The target was thioredoxin, with the sequence: MAGYIELTEQNFEETIKSGVVMVDFWAPWCGPCRMIAPVIDKLAEDYAGKAKICKVNTDEQQDLASKFGIRSIPTIYFYKNGEKVDEMIGAANEQAFKEKIDGLL

The starting minibinder had the sequence: QLRRYFSPEFKYLIKKRVTEDNLKRVVEIIVDYDRSLDFDLFMEDARELLRDIGVSFKEDNDVINAIYIIYDENEEFSEKYEEEYEKELQ

Structure prediction before any mutation:
Amino acid sequence: MAGYIELTEQNFEETIKSGVVMVDFWAPWCGPCRMIAPVIDKLAEDYAGKAKICKVNTDEQQDLASKFGIRSIPTIYFYKNGEKVDEMIGAANEQAFKEKIDGLL
Amino acid sequence: QLRRYFSPEFKYLIKKRVTEDNLKRVVEIIVDYDRSLDFDLFMEDARELLRDIGVSFKEDNDVINAIYIIYDENEEFSEKYEEEYEKELQ
């Protein structure tokens, strides 16, 4: 059971406008995206109530990906209270994601 | 458009150089990572495997993509062996 929030054009703005939000832009065919998927799942559990862990399927949400100029995946955006404050591009270990989130809490 | 796949030259190279033993190693690398989430071990094993088939990449993302492309281009064998390997780990 996935604990992360699926983002679409309809709920993207509402979701990111408050708190700490991590958004993973991914696709099913992307190897590095598949590699970090279990880490994203774990983060969603570990940060429940502390940060919103979200995913955008770029195959299904092509307009969102285009809007943000996503040129490679995975691309991970970090928001605090509606403002994009950081990003990561490509796969990384669990600790790298935790350090980014913890620094924004 | 998003970058999805490695070049046709790399896919051709995979078809010529990947043996059954190398494909088993690919599957094991992926399965072992799914169980441990040990990124560094995955990268170490992946780079060694790719070196053994005569390729290398500077960027981690390219190494990871190569591993999953090898898996996907041999999907029937890969899925069958994955099931067998997971049973051995239980």

All structures and effects on binding described here were computed, and should be read as plausible predictions rather than measurements.

Trial 1 introduced L23I and N65E into the binder, and the calculation favored the pair. Position 23, in helix 2, had no steady target contact with either side chain. In helix 4, Glu65 lay against target Pro32 as the asparagine had, while binder Asn61 gained a contact with target Gly90. These small differences did not clearly explain the gain. The variant became the parent for further mutation.

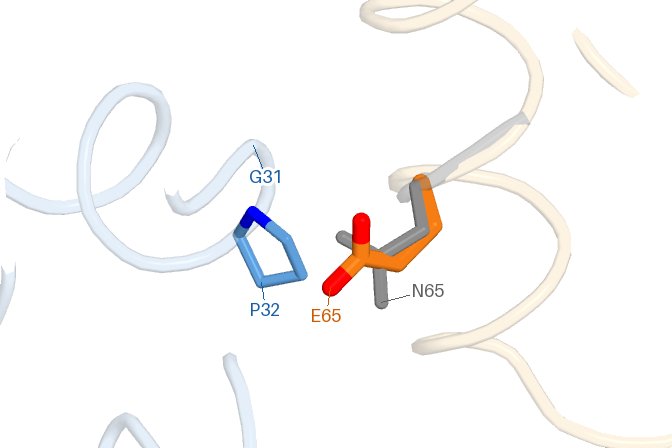
N65E beside target Gly31 and Pro32, with the old side chain in gray, the new one in orange and target residues in blue. Each close-up shows one of several predicted models, with close polar atoms joined by dashes; a bond that most other predictions lack is treated as absent in the text.

Trial 2, F42W with D72Q, was strongly disfavored. Trp42, in helix 3, still met target Met35, but Gln72, in helix 4, lost the aspartate's salt bridge to target Arg34. Either the missing charge or the bulkier ring could have been responsible.

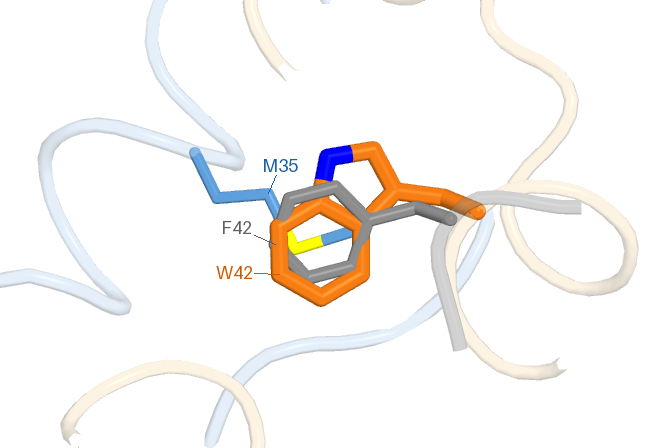
F42W shown with target Met35.

Trial 3 combined F42L and E65R, which the calculation also disfavored by a wide margin. The new residues kept their respective contacts with target Met35 and Pro32, but binder Leu37 lost target Val39 and binder Phe39 lost target Ala91. This suggested that the surrounding nonpolar packing had loosened.

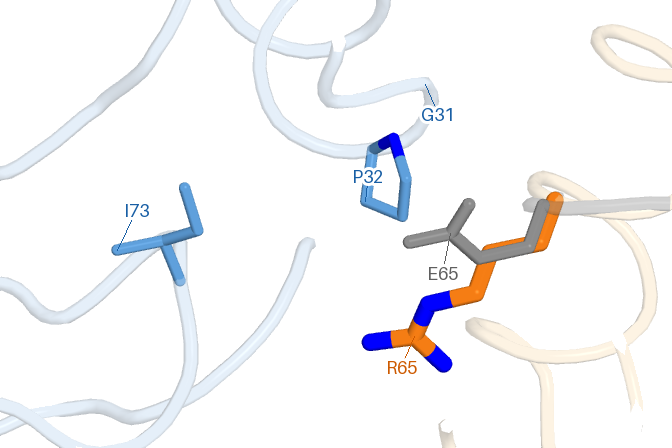
E65R with target Gly31, Pro32 and Ile73.

In trial 4, N74R and E83K were favored. Neither loop position 74 nor position 83 in helix 5 steadily contacted the target, before or after. Binder Glu65 left target Pro32, but the binder's N-terminal loop engaged more fully: Arg3 formed a backbone-to-backbone hydrogen bond with target Arg71, and Tyr5 met target Pro32 and hydrogen-bonded to the backbone of target Ile73. The effect was presumably indirect, and both mutations were carried forward.

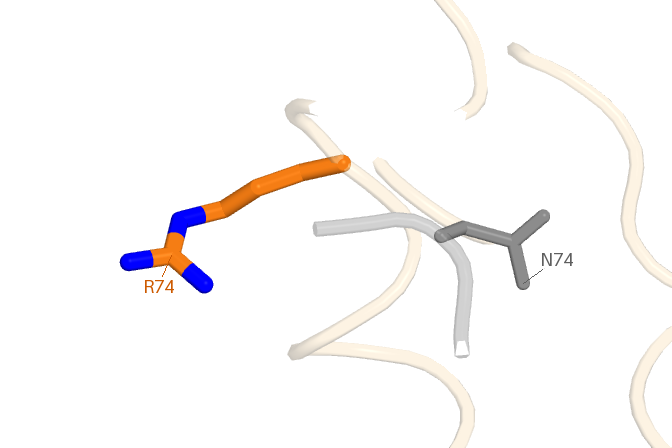
N74R, with the old binder superimposed on the new pose and no target residue near enough to draw.

Trial 5 made R4A and Y5E in the N-terminal loop and was disfavored. Ala4 lost the arginine's contact with target Trp29. Glu5 gave up the tyrosine's packing and hydrogen bond, only grazing target Ser72 and Ile73, and the backbone bond of binder Arg3 disappeared too. One or both original side chains probably helped seat the loop.

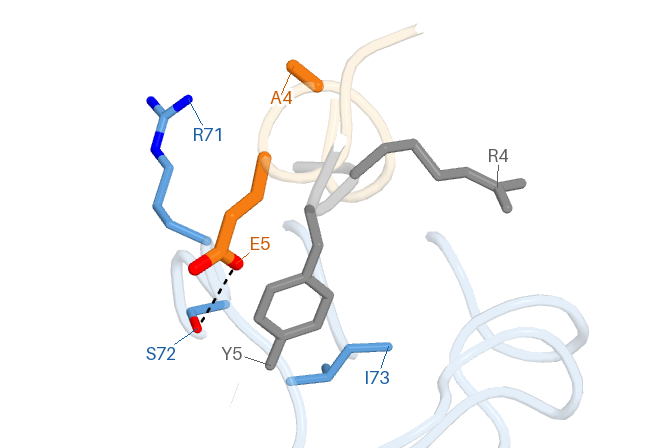
Y5E and R4A with target Arg71, Ser72 and Ile73, the old binder superimposed on the new pose.

R3Y and F42W, in trial 6, were heavily disfavored. Tyr3 lacked the backbone bond to target Arg71, while Trp42 stayed against target Met35. New packing appeared elsewhere, but binder Tyr5 and Asn61 lost their hydrogen bonds to the target backbone, apparently a poor exchange.

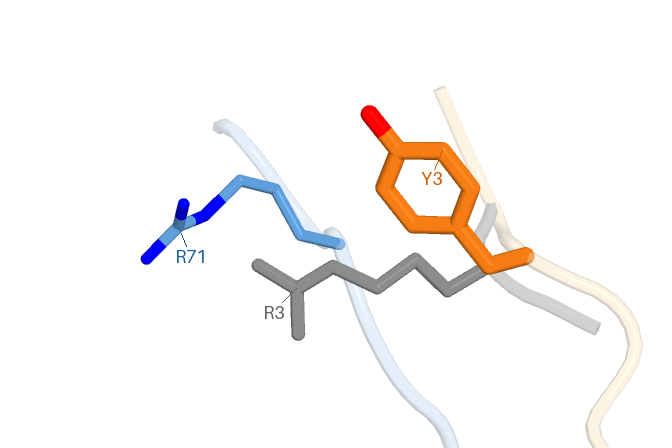
R3Y shown with target Arg71.

Trial 7 paired Y33M with Y68K, and the calculation strongly disfavored it. In the parent, Tyr33 of helix 2 packed against target Met35 and hydrogen-bonded to its backbone, while Tyr68 of helix 4 covered target Gly31, Arg34 and Met35. The variant could not be placed reliably, so its contacts were unknown. Removing both rings and putting a positive charge near target Arg34 were plausible liabilities.

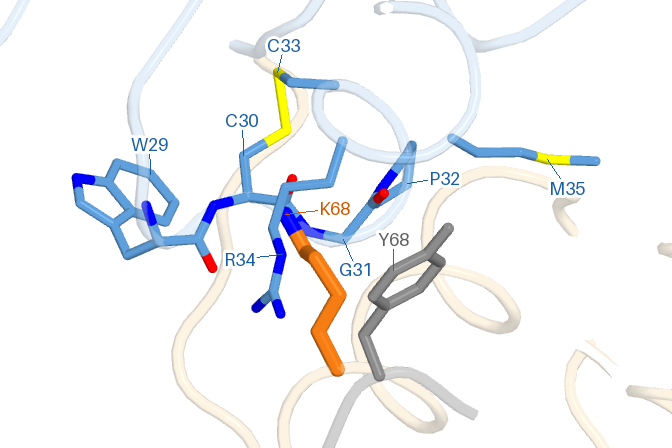
Y68K with target Trp29 through Met35, the variant superimposed on the parent's pose.

Trial 8, Y33F with L37G, was likewise far less favored than the parent. Phe33 packed against target Met35 and Val39 but had no hydroxyl to hydrogen-bond with. Gly37, in a loop, traded the leucine's packing against target Pro38 and Val39 for a backbone bond to target Glu94. Binder Arg3 and Tyr5 also lost their contacts, and gains elsewhere evidently did not compensate.

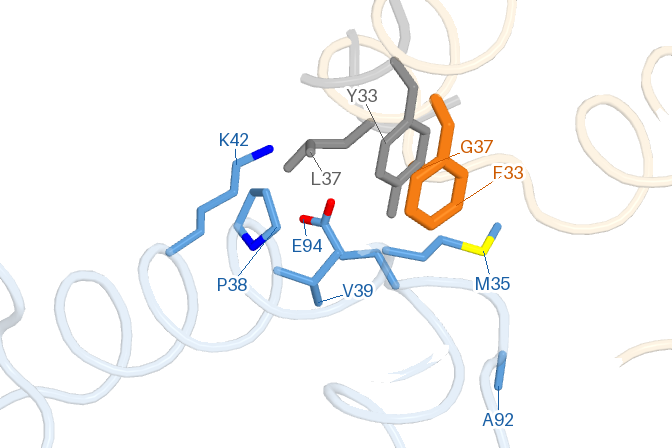
Y33F and L37G with target Met35, Pro38, Val39, Lys42, Ala92 and Glu94.

Trial 9 introduced F6L and Y71M, which the calculation favored. Loop position 6 had no steady target contact either way, and Met71, in helix 4, lost the tyrosine's marginal contact with target Arg34. Binder Leu37 newly reached target Lys42, but the contacts otherwise explained little. Both mutations were kept in the parent.

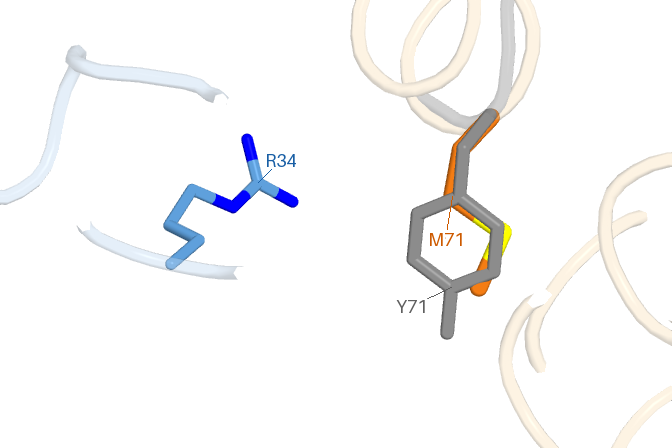
Y71M shown with target Arg34.

In trial 10, N61D with D72M was strongly disfavored. Asp61, in helix 4, preserved the packing against target Pro32 and the hydrogen bond to the backbone of target Ala91. Met72 could not form the salt bridge with target Arg34, and the binder's N-terminal loop lost contacts. Together with trial 2, this suggested a need for negative charge at position 72, although neither trial isolated it.

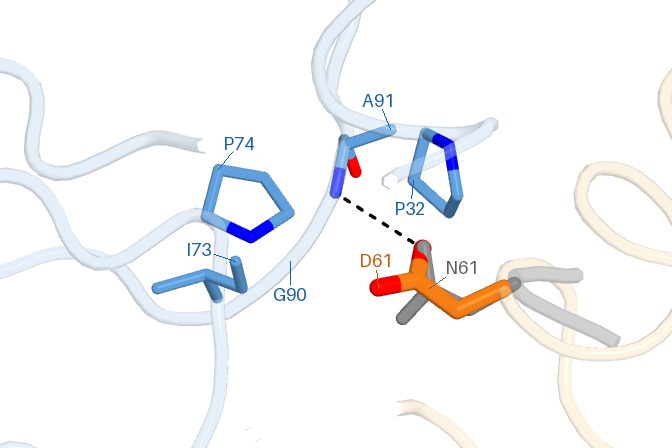
N61D with target Pro32, Ile73, Pro74, Gly90 and Ala91.

The mutations of trial 11, R4K and E65D, were disfavored. Lys4 still rested against target Trp29, and Asp65 retained a hydrogen bond to the backbone of target Gly31 that Glu65 made in this parent. Charges and contacts were conserved, leaving the decline unexplained.

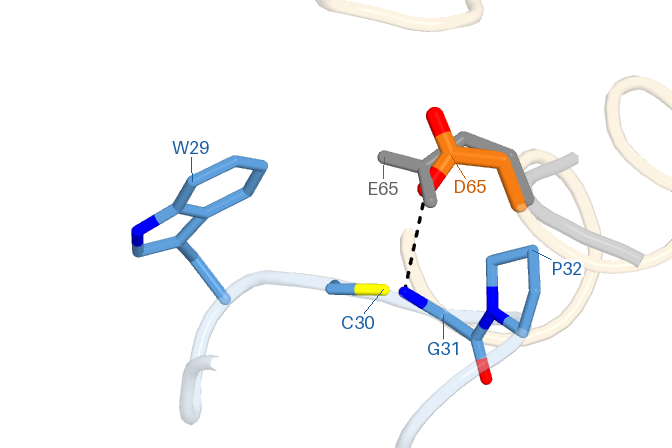
E65D with target Trp29, Cys30, Gly31 and Pro32.

Trial 12 tested L2K and F39M, and the calculation disfavored them. Met39, in helix 3, kept the phenylalanine's contacts with target Met35, Ala91, Ala92 and Asn93. Lys2 abandoned the leucine's site among target Trp29, Ile70, Arg71 and Ile73, and neighboring binder residues lost contacts. That largely nonpolar site, bordered by an arginine, probably suited lysine poorly.

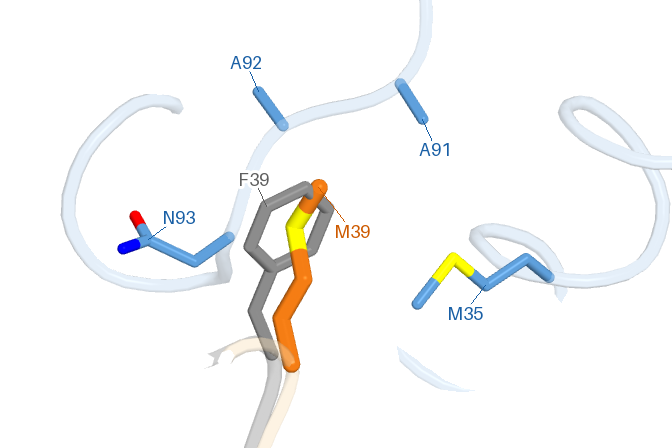
F39M with target Met35, Ala91, Ala92 and Asn93.

Trial 13, Q1E with Y33K, was heavily disfavored. Binder residue 1 still only brushed target Arg71, and Lys33 reproduced the tyrosine's packing and hydrogen bond with target Met35. Binder Ile64 gained target Gly31, while binder Leu37 lost target Val39. A flexible, charged chain may have replaced the ring poorly despite making similar contacts.

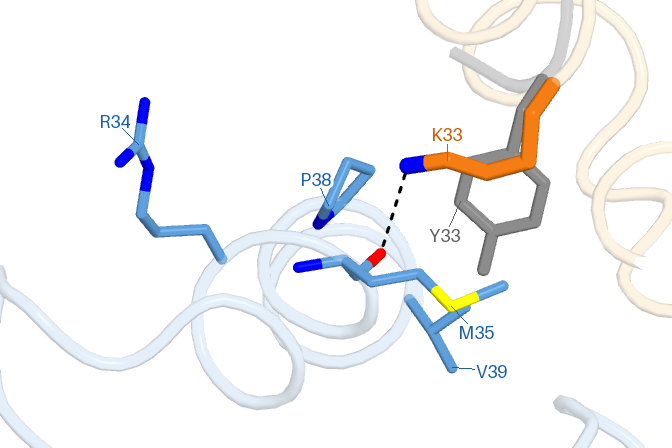
Y33K with target Arg34, Met35, Pro38 and Val39.

Q1M and E65D were disfavored in trial 14. Met1 remained peripheral, now grazing target Ile70, and Asp65 lay against target Pro32 without the bond to target Gly31. Since the trial 11 variant had kept that bond and also declined, its loss was unlikely to be the whole explanation.

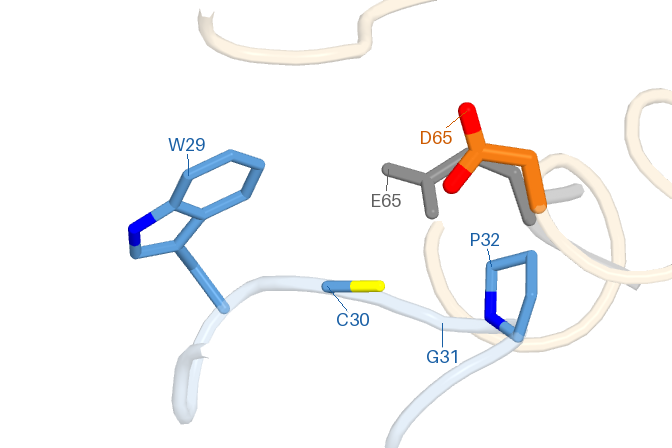
E65D beside target Trp29 through Pro32.

Trial 15 combined Q1D and E65L and was disfavored by a large margin. Asp1 hardly reached the target. Leu65, whose side chain cannot hydrogen-bond, lost the link to target Gly31 and only skimmed target Pro32. Binder Arg3, Arg4 and Tyr5 each lost a contact, which may have added to the cost.

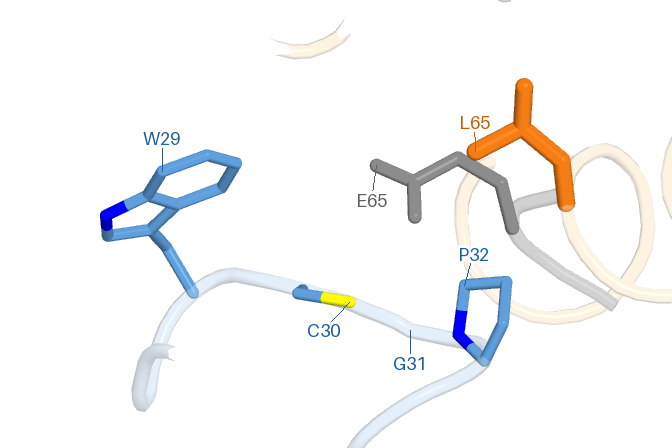
E65L with target Trp29, Cys30, Gly31 and Pro32.

In trial 16, F42V and E65L were strongly disfavored. No reliable pose was obtained. Valine may have been too short to replace the phenylalanine against target Met35, and leucine again removed the polar group beside target Gly31.

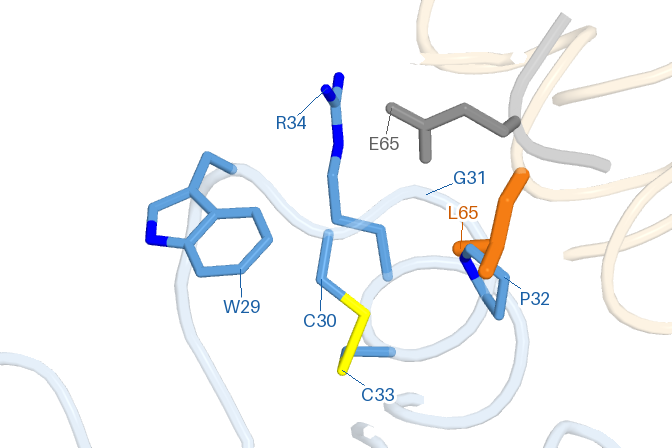
E65L with target Trp29 through Arg34, the variant superimposed on the parent's pose.

Trial 17 made L2K and N61F, which the calculation heavily disfavored. Lys2 again left the leucine's site, and binder Arg4 and Tyr5 lost contacts. Phe61 still met target Pro32 but lacked the hydrogen bond to target Ala91, possibly contributing to a larger decline than in trial 12.

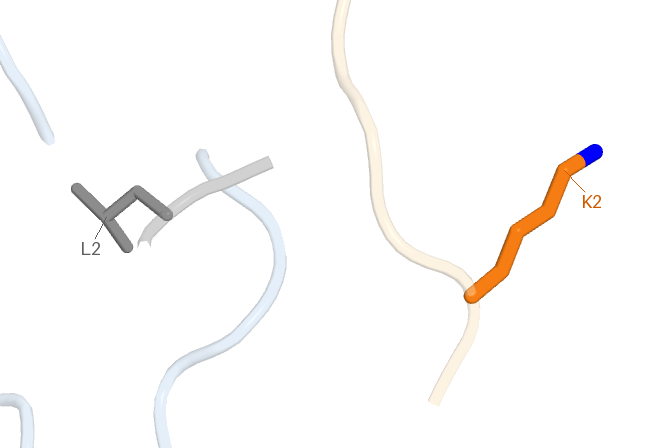
L2K, with the old binder superimposed on the new pose and no target residue near enough to draw.

The best design came from trial 9, carried F6L, L23I, N65E, Y71M, N74R and E83K, and had a confidently predicted interface. It was strongly favored over the start, and its sequence was: QLRRYLSPEFKYLIKKRVTEDNIKRVVEIIVDYDRSLDFDLFMEDARELLRDIGVSFKEDNDVIEAIYIIMDEREEFSEKYEKEYEKELQ

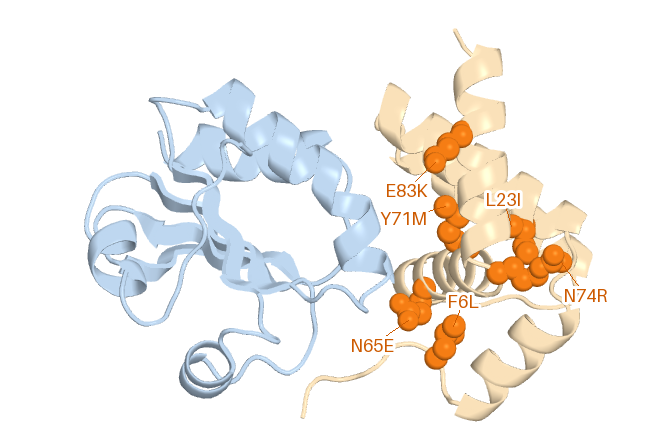
The final complex, with the target in pale blue, the binder in pale orange and side chains differing from the start as orange spheres.

Overall, the predictions favored a binder that surrounded target Met35 with aromatic and aliphatic side chains, here Tyr33, Phe39, Phe42, Ile64 and Tyr68. Binder Leu37 extended this surface over target Pro38 and Val39, and binder Leu2 occupied the site by target Trp29 and Ile73, with Arg4 of the same loop also against Trp29. Binder Arg3, Tyr5, Tyr33, Asn61 and Glu65 hydrogen-bonded to the target backbone, and binder Asp72 paired with target Arg34.

Because mutations came in pairs, preferences at single binder positions remained inferences. The predictions argued against lysine at 2, 33 or 68, glutamate at 5, glycine at 37, a larger or smaller replacement for Phe42, a neutral residue at 72, removal of the hydrogen-bonding group at 33 or 61, and aspartate, leucine or arginine in place of Glu65. They favored keeping the nonpolar core and its polar anchors intact while varying positions at or beyond the edge of the interface.